Student: The target is the helix-turn-helix domain-containing protein of the SarA/SarZ/Rot-like transcriptional regulators, from Mammaliicoccus.

Target sequence: MTTQSYSEAITTCSEFFDYQNKIDNIFLVIEQNYGLKKHEFFFLMKLNEVGEVHLKDAIEKGYIKQNKSARAIKRLFEKKYILKNRLKSDERAVILRFNDDYKEEFNKIMQEVLFMLKDQ

Starting minibinder sequence: SEEDAALLRLFEEALYADSNFDEEEAHDPEGRAGLRSYIAYARKTIRETPSPRVRRLARRMLRKAERKLAQ

Predicted structure:
């Protein structure tokens, strides 16, 4: 095994480790800059796409896990990224909406993500 | 652009798979089903995308997902 072969193997392993961390690194930047956990950001992406959703449907569709939903909704509401309302006909029914006042900010975050995804 | 949308979709799918896998053990049927769905999406992307950049990202994501499934 030549020195060139060892160098090639080290380079391959480094590229592999860099890729494994790419998504994690992007999200670490998002969490540090905006205080959003992965599952909160995923939910926010889905909610931005659909505009609004009943909490029950969001759980059923996998936008958010039931065991994480209460804390995530509270955090996103406190950060004003989402709005929530209860139906008058069923006070247990919660409707979640993307807060359009933060649409421009969210678009900037998504552009930042896109920039990082394009970084080779 | 189409490349931009494909990159963001791959990112979204990666977040979905990671979120589900973090909550569930390697033997959880629901977590493994989500991972298989993600693998299928990555394979379709590799097959169909006209972008070398998207293909390269999708192949790397596929390898990570397959390793997690093998655990």
């Amino acid at each position: 095994m030549t020195t060139q072969s060892y160098s090639e193997a080290i380079t391959t392993c480094s590229e592999f480790f860099d890729y494994q961390n790419k998504i994690d690194n992007i999200f670490l930047v998002i969490e540090q800059n905006y205080g959003l956990k992965k599952h909160e950001f995923f939910f926010l992406m889905k909610l931005n796409e659909v505009g609004e959703v009943h909490l029950k449907d969001a759980i059923e569709k996998g936008y958010i896990k039931q065991n994480k939903s209460a804390r995530a909704i509270k955090r996103l509401f406190e950060k004003k990224y989402i709005l929530k309302n209860r139906l008058k006909s069923d006070e247990r029914a919660v409707i979640l909406r993307f807060n359009d006042d933060y649409k421009e900010e969210f678009n900037k975050i998504m552009q930042e993500v896109l920039f990082m995804l394009k970084d080779q | 652009s189409e490349e931009d949308a494909a990159l963001l979709r791959l990112f979204e799918e990666a977040l979905y798979a990671d979120s589900n896998f973090d909550e569930e053990e390697a033997h959880d049927p629901e977590g493994r089903a989500g991972l298989r769905s993600y693998i299928a999406y990555a394979r379709k992307t590799i097959r169909e995308t006209p972008s070398p950049r998207v293909r390269r990202l999708a192949r790397r994501m596929l390898r990570k997902a397959e390793r997690k499934l093998a655990q």

Tutor: All the structures and binding changes here are computed by a model, not measured.

Student: What does R53→E do? The binder's R53, on helix 3, rests against the target's K118.

Tutor: Predicted binding is weaker, so the starting design remains the parent. The mutant has no reliable pose, and the contacts don't explain the loss, since glutamate beside lysine would normally look attractive.

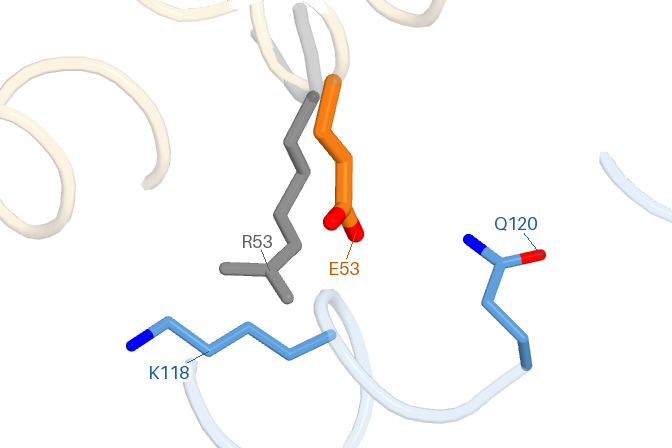
R53→E near target K118 and Q120, with the old side chain gray, the new one orange and target residues blue. Here and below, any dashes link polar atoms that lie close in one sampled model; the text goes by what most predictions agree on, which may be fewer bonds.

Student: How about D4→T with L57→H? D4, on helix 1, touches target L114 and forms a salt bridge with K118, while L57, on helix 3, meets target L117.

Tutor: The modelled interaction gets much weaker, and the binder's placement is uncertain. Losing the salt bridge or making a hydrophobic contact more polar could be responsible, but the effects can't be separated.

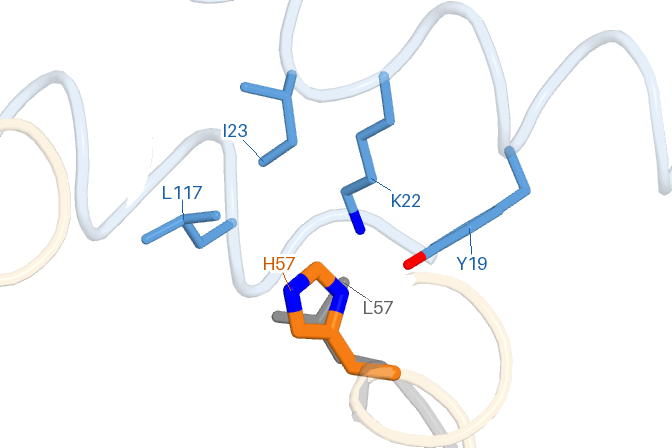
L57→H, overlaid on the parent's pose, with target Y19, K22, I23 and L117.

Student: And S19→Y? That helix 1 serine touches target H39.

Tutor: It is predicted to be neutral, and serine stays. The tyrosine keeps H39, reaches target I64, K65 and K68, and hydrogen-bonds to the K65 backbone. Extra contacts alone need not improve a design.

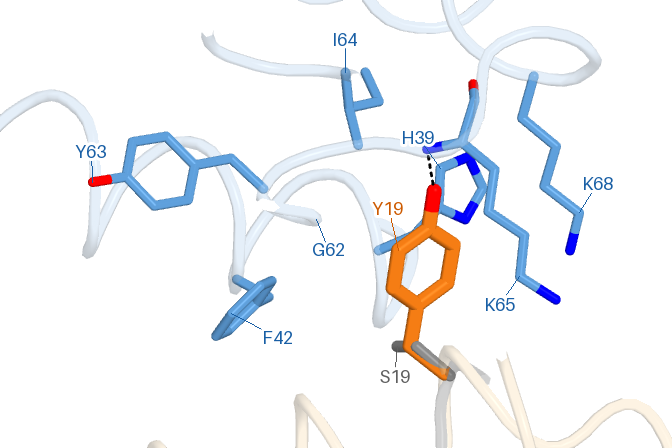
S19→Y among target H39, F42, I64, K65 and K68.

Student: What if L57, against target L117, is replaced alone, as L57→F?

Tutor: That is expected to hurt. No dependable pose emerges, but phenylalanine is still hydrophobic, so the site may be sensitive to size or shape.

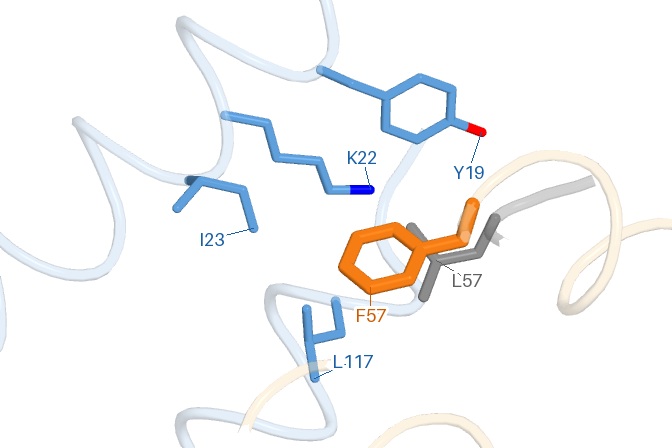
L57→F beside target Y19, K22, I23 and L117.

Student: L7, on helix 1, lies against target L114 and K118. What happens with L7→Q?

Tutor: Predicted binding is far weaker, and the model can't settle on a placement. A polar amide probably substitutes poorly for leucine against L114 and the hydrocarbon stem of K118.

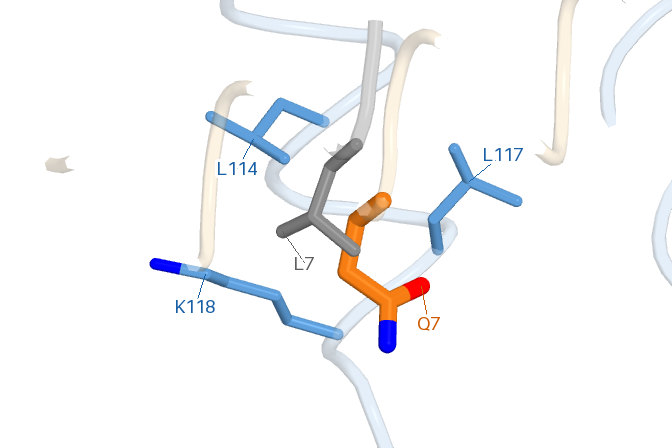
L7→Q with target L114, L117 and K118.

Student: What about S19→L with R60→L? The serine contacts target H39, and the arginine, on helix 3, contacts target Y19.

Tutor: The modelled interaction gets stronger, and this mutant becomes the parent. Binder L19 lies against target K38, H39 and F42, and L60 against target F16 and Y19. Binder Y16 and N20 also pick up target G62, while helix 1 gives up some contact with target F41 and F42. Both leucines plausibly suit their aromatic neighbours, though neither can take the credit alone.

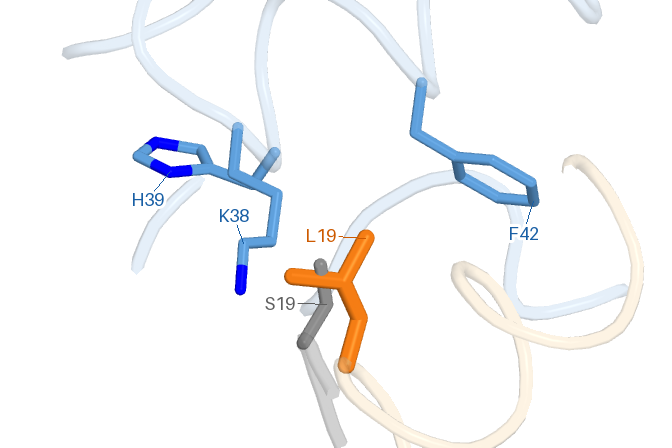
S19→L beside target K38, H39 and F42.

Student: How does L8→Q with Y16→T fare? Both are on helix 1, where L8 touches target M110 and L114, and Y16 touches target F42 and G62.

Tutor: The pair is predicted to be deleterious, with no trustworthy pose. Each replacement removes nonpolar surface from a hydrophobic contact, so either or both could be the cause.

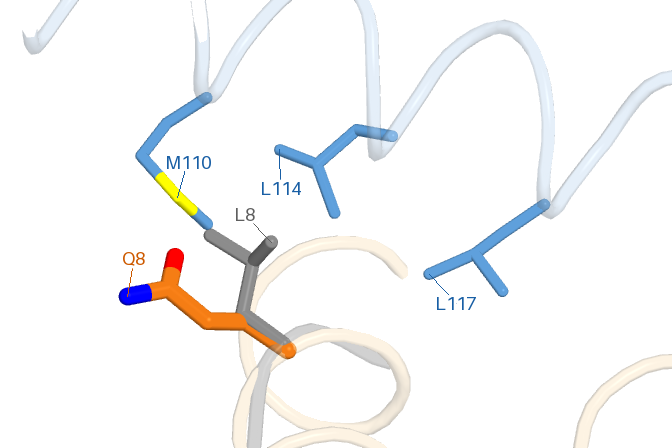
L8→Q with target M110, L114 and L117.

Student: And E12→L? This helix 1 glutamate touches target M45 and forms a salt bridge with K46, but sits near the like-charged E49.

Tutor: Predicted binding hardly moves, so E12 stays. Leucine contacts target F42 and M45. Added packing and relief from repulsion may offset the lost salt bridge.

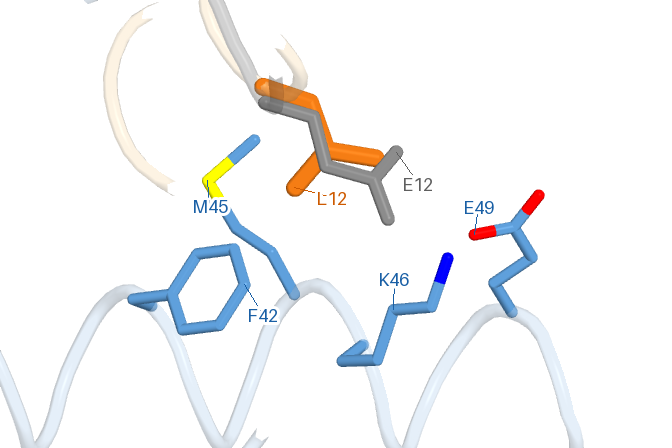
E12→L among target F42, M45, K46 and E49.

Student: The parent's L19 lies against target K38, H39 and F42. What does L19→H do?

Tutor: It is expected to reduce affinity. Histidine keeps F42 but trades K38 and H39 for target I64 and K65, with backbone hydrogen bonding at K65. The new contacts apparently don't make up for what leucine provides.

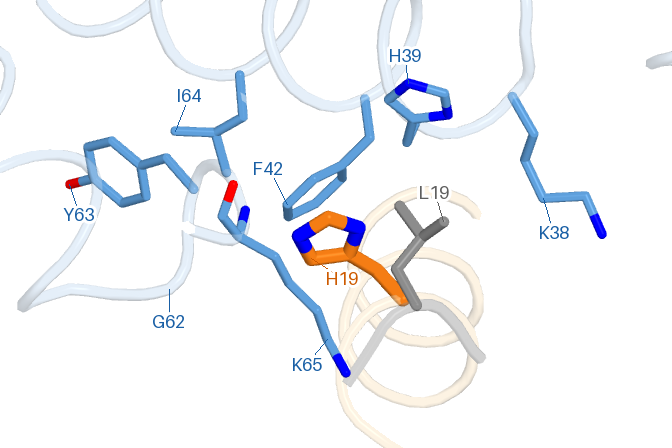
L19→H with target K38, H39, F42, I64 and K65.

Student: What about F11→L? That helix 1 ring nestles among target I23, I26, F27, M45, V113 and L117.

Tutor: The replacement is predicted to be neutral and isn't kept. Leucine reaches only F27 and L117, while other contacts shift, including binder E12 onto target F42. Those adjustments may compensate for the smaller side chain.

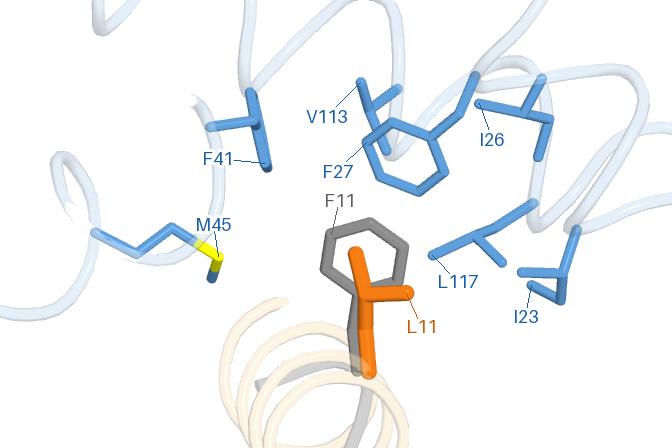
F11→L among target I23, I26, F27, M45, V113 and L117.

Student: D18, on helix 1, forms a salt bridge with target K38. What follows from D18→K?

Tutor: The modelled interaction weakens. The pose is uncertain, but the likely cause is that an attractive pair becomes neighbouring positive charges.

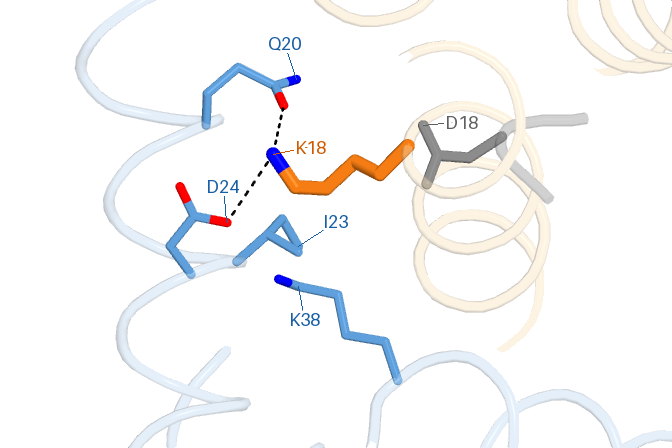
D18→K near target Q20, I23, D24 and K38.

Student: And M61→E? The methionine, on helix 3, has no consistent contact with the target.

Tutor: Predicted binding is much stronger, and this is the new parent. E61 rests against target Y19 and hydrogen-bonds to it. Binder Y16 and R63 also gain hydrogen bonds to the backbones of target K61 and T12, respectively. A carboxylate is a good partner for a tyrosine hydroxyl, which may help seat helix 3.

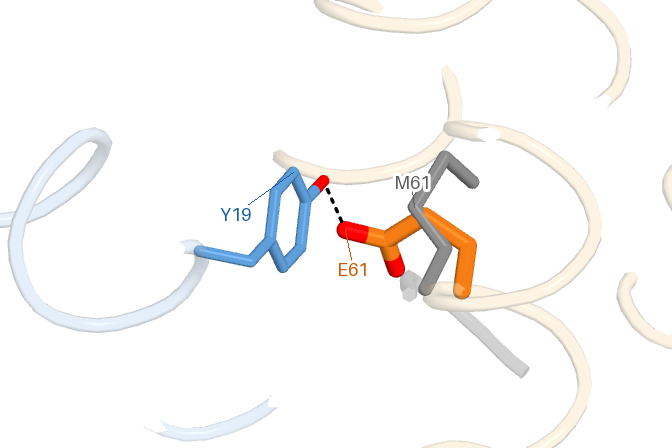
M61→E beside target Y19.

Student: What does D28→T do? It sits in a binder loop, with no steady target contact.

Tutor: It is expected to enhance affinity, and it is carried forward. Threonine makes no lasting contact either, so the interface offers no explanation. An effect on loop shape or overall charge is possible.

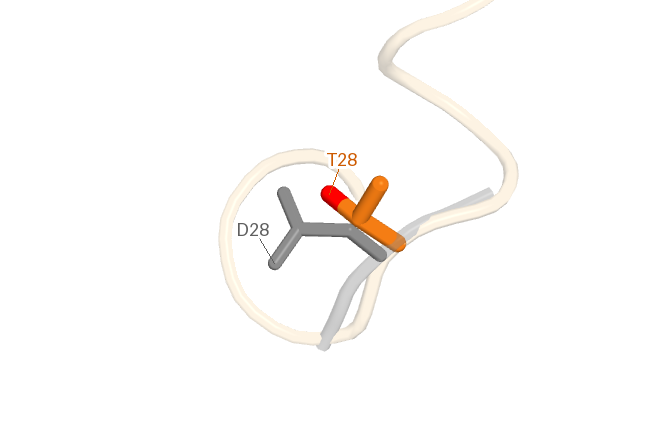
D28→T, with no target residue close enough to draw.

Student: Back at R53, which touches target K118, what about R53→L?

Tutor: The modelled interaction is about the same, and arginine stays. Leucine also touches K118, which suggests that this position needs no positive charge, even though glutamate is disfavored.

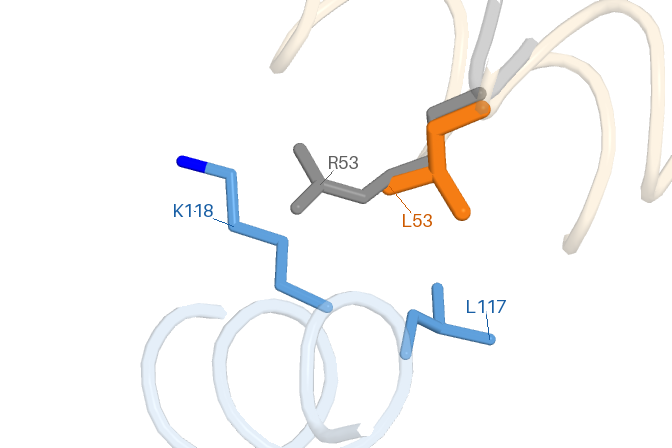
R53→L next to target L117 and K118.

Student: R63, on helix 3, hydrogen-bonds to the backbone of target T12 and leans on target F16. How does R63→A fare?

Tutor: It is predicted to be neutral, leaving the parent unchanged. Alanine has no regular target contact, so the arginine's interactions seem to add little overall.

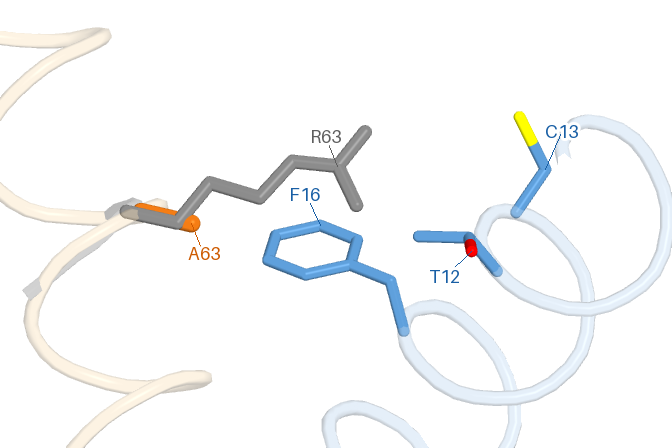
R63→A near target T12, C13 and F16.

Student: What about E61→D, where the glutamate touches and hydrogen-bonds to target Y19?

Tutor: That is expected to hurt. Aspartate keeps both interactions, and binder K64 gains a hydrogen bond to target Q20. The contacts don't account for the loss, though the shorter side chain may reach Y19 with poorer geometry.

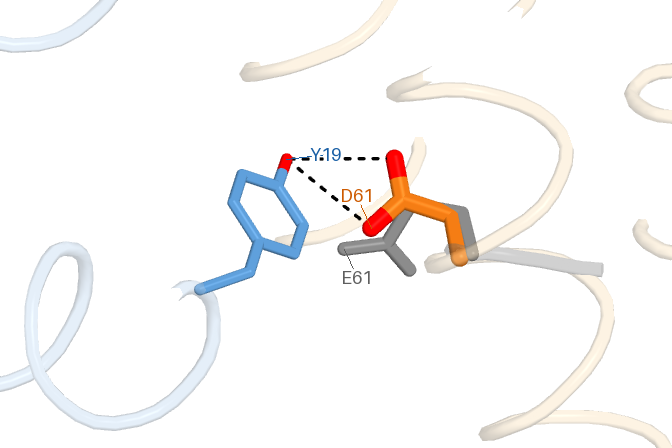
E61→D beside target Y19.

Student: And E61→Q, at the same contact with target Y19?

Tutor: Predicted binding is far weaker. Glutamine still touches and hydrogen-bonds to Y19, although binder K64 loses target F16. Since glutamine has glutamate's length without its charge, the series suggests that negative charge matters most here, and reach next.

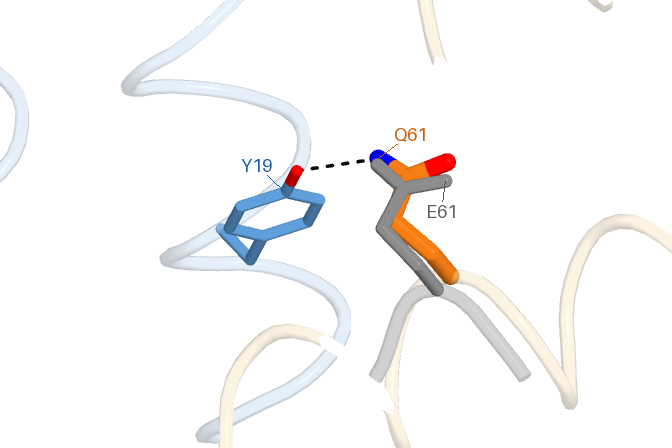
E61→Q beside target Y19.

Student: What happens with D18→E and R63→I together? D18 pairs with target K38, and R63 contacts target F16 and the T12 backbone.

Tutor: Expected affinity is essentially unchanged, so neither is kept. E18 preserves the salt bridge, I63 only grazes T12, and binder K64 gains a hydrogen bond to target Q20. This fits either acid serving at position 18, though opposing effects could cancel.

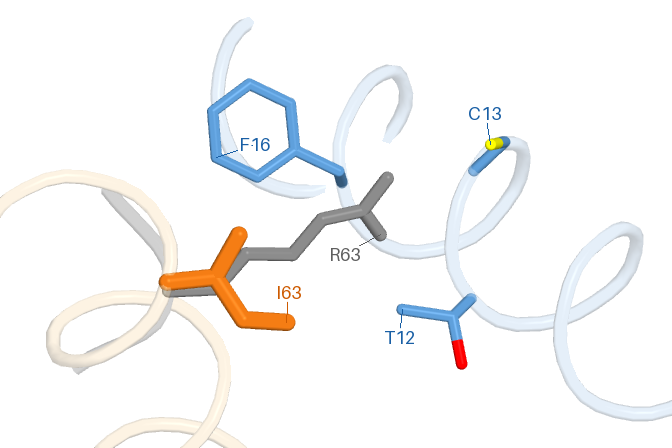
R63→I near target T12, C13 and F16.

Student: And L19→Q, replacing the leucine against target K38, H39 and F42?

Tutor: It is predicted to be neutral, and leucine stays. Glutamine touches target F42 and K65 and hydrogen-bonds to the backbones of G62 and Y63. Those bonds may balance the lost packing, so this position need not be hydrophobic.

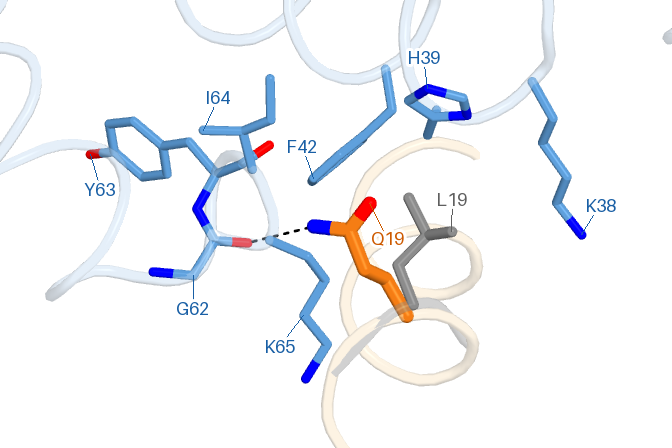
L19→Q with target K38, H39, F42, G62, Y63 and K65.

Student: Which design comes out best overall?

Tutor: The one carrying S19→L, D28→T, R60→L and M61→E. Its predicted binding is far stronger than the start's, and its interface is modelled with confidence.

Its sequence is: SEEDAALLRLFEEALYADLNFDEEEAHTPEGRAGLRSYIAYARKTIRETPSPRVRRLARLELRKAERKLAQ

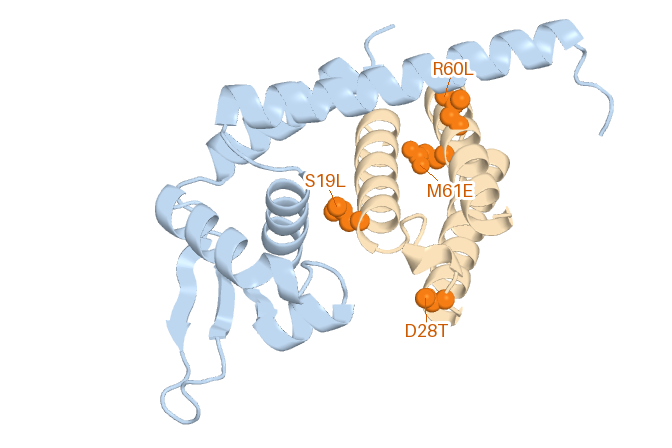
The whole final complex, with the target pale blue, the binder pale orange and the side chains that differ from the start as orange spheres.

Student: So what does this target want from a binder?

Tutor: On helix 1, the predictions favor a hydrophobic face with acids at its ends. Binder L7 and L8 meet the patch around target L114, F11 and L15 lie by target F27, and Y16 and L19 cover target F42. D4 and D18 pair with target K118 and K38. The clearest support is for leucine at 7 and an acid at 18, because positions 4, 8 and 16 change only in paired replacements.

On helix 3, they favor glutamate at 61, facing target Y19, with leucines at 57 and 60 around the same ring, although the evidence for L60 is shared with L19. Threonine at loop position 28 is also favored, for no visible reason. There is some freedom elsewhere: leucine is tolerated at binder positions 11, 12 and 53, glutamine at 19 and alanine at 63.

The predictions argue most strongly against putting polar glutamine at binder position 7 or removing the charge at 61. They also disfavor a shorter acid at 61, lysine at 18, histidine at 19, glutamate at 53 and a bulky ring at 57.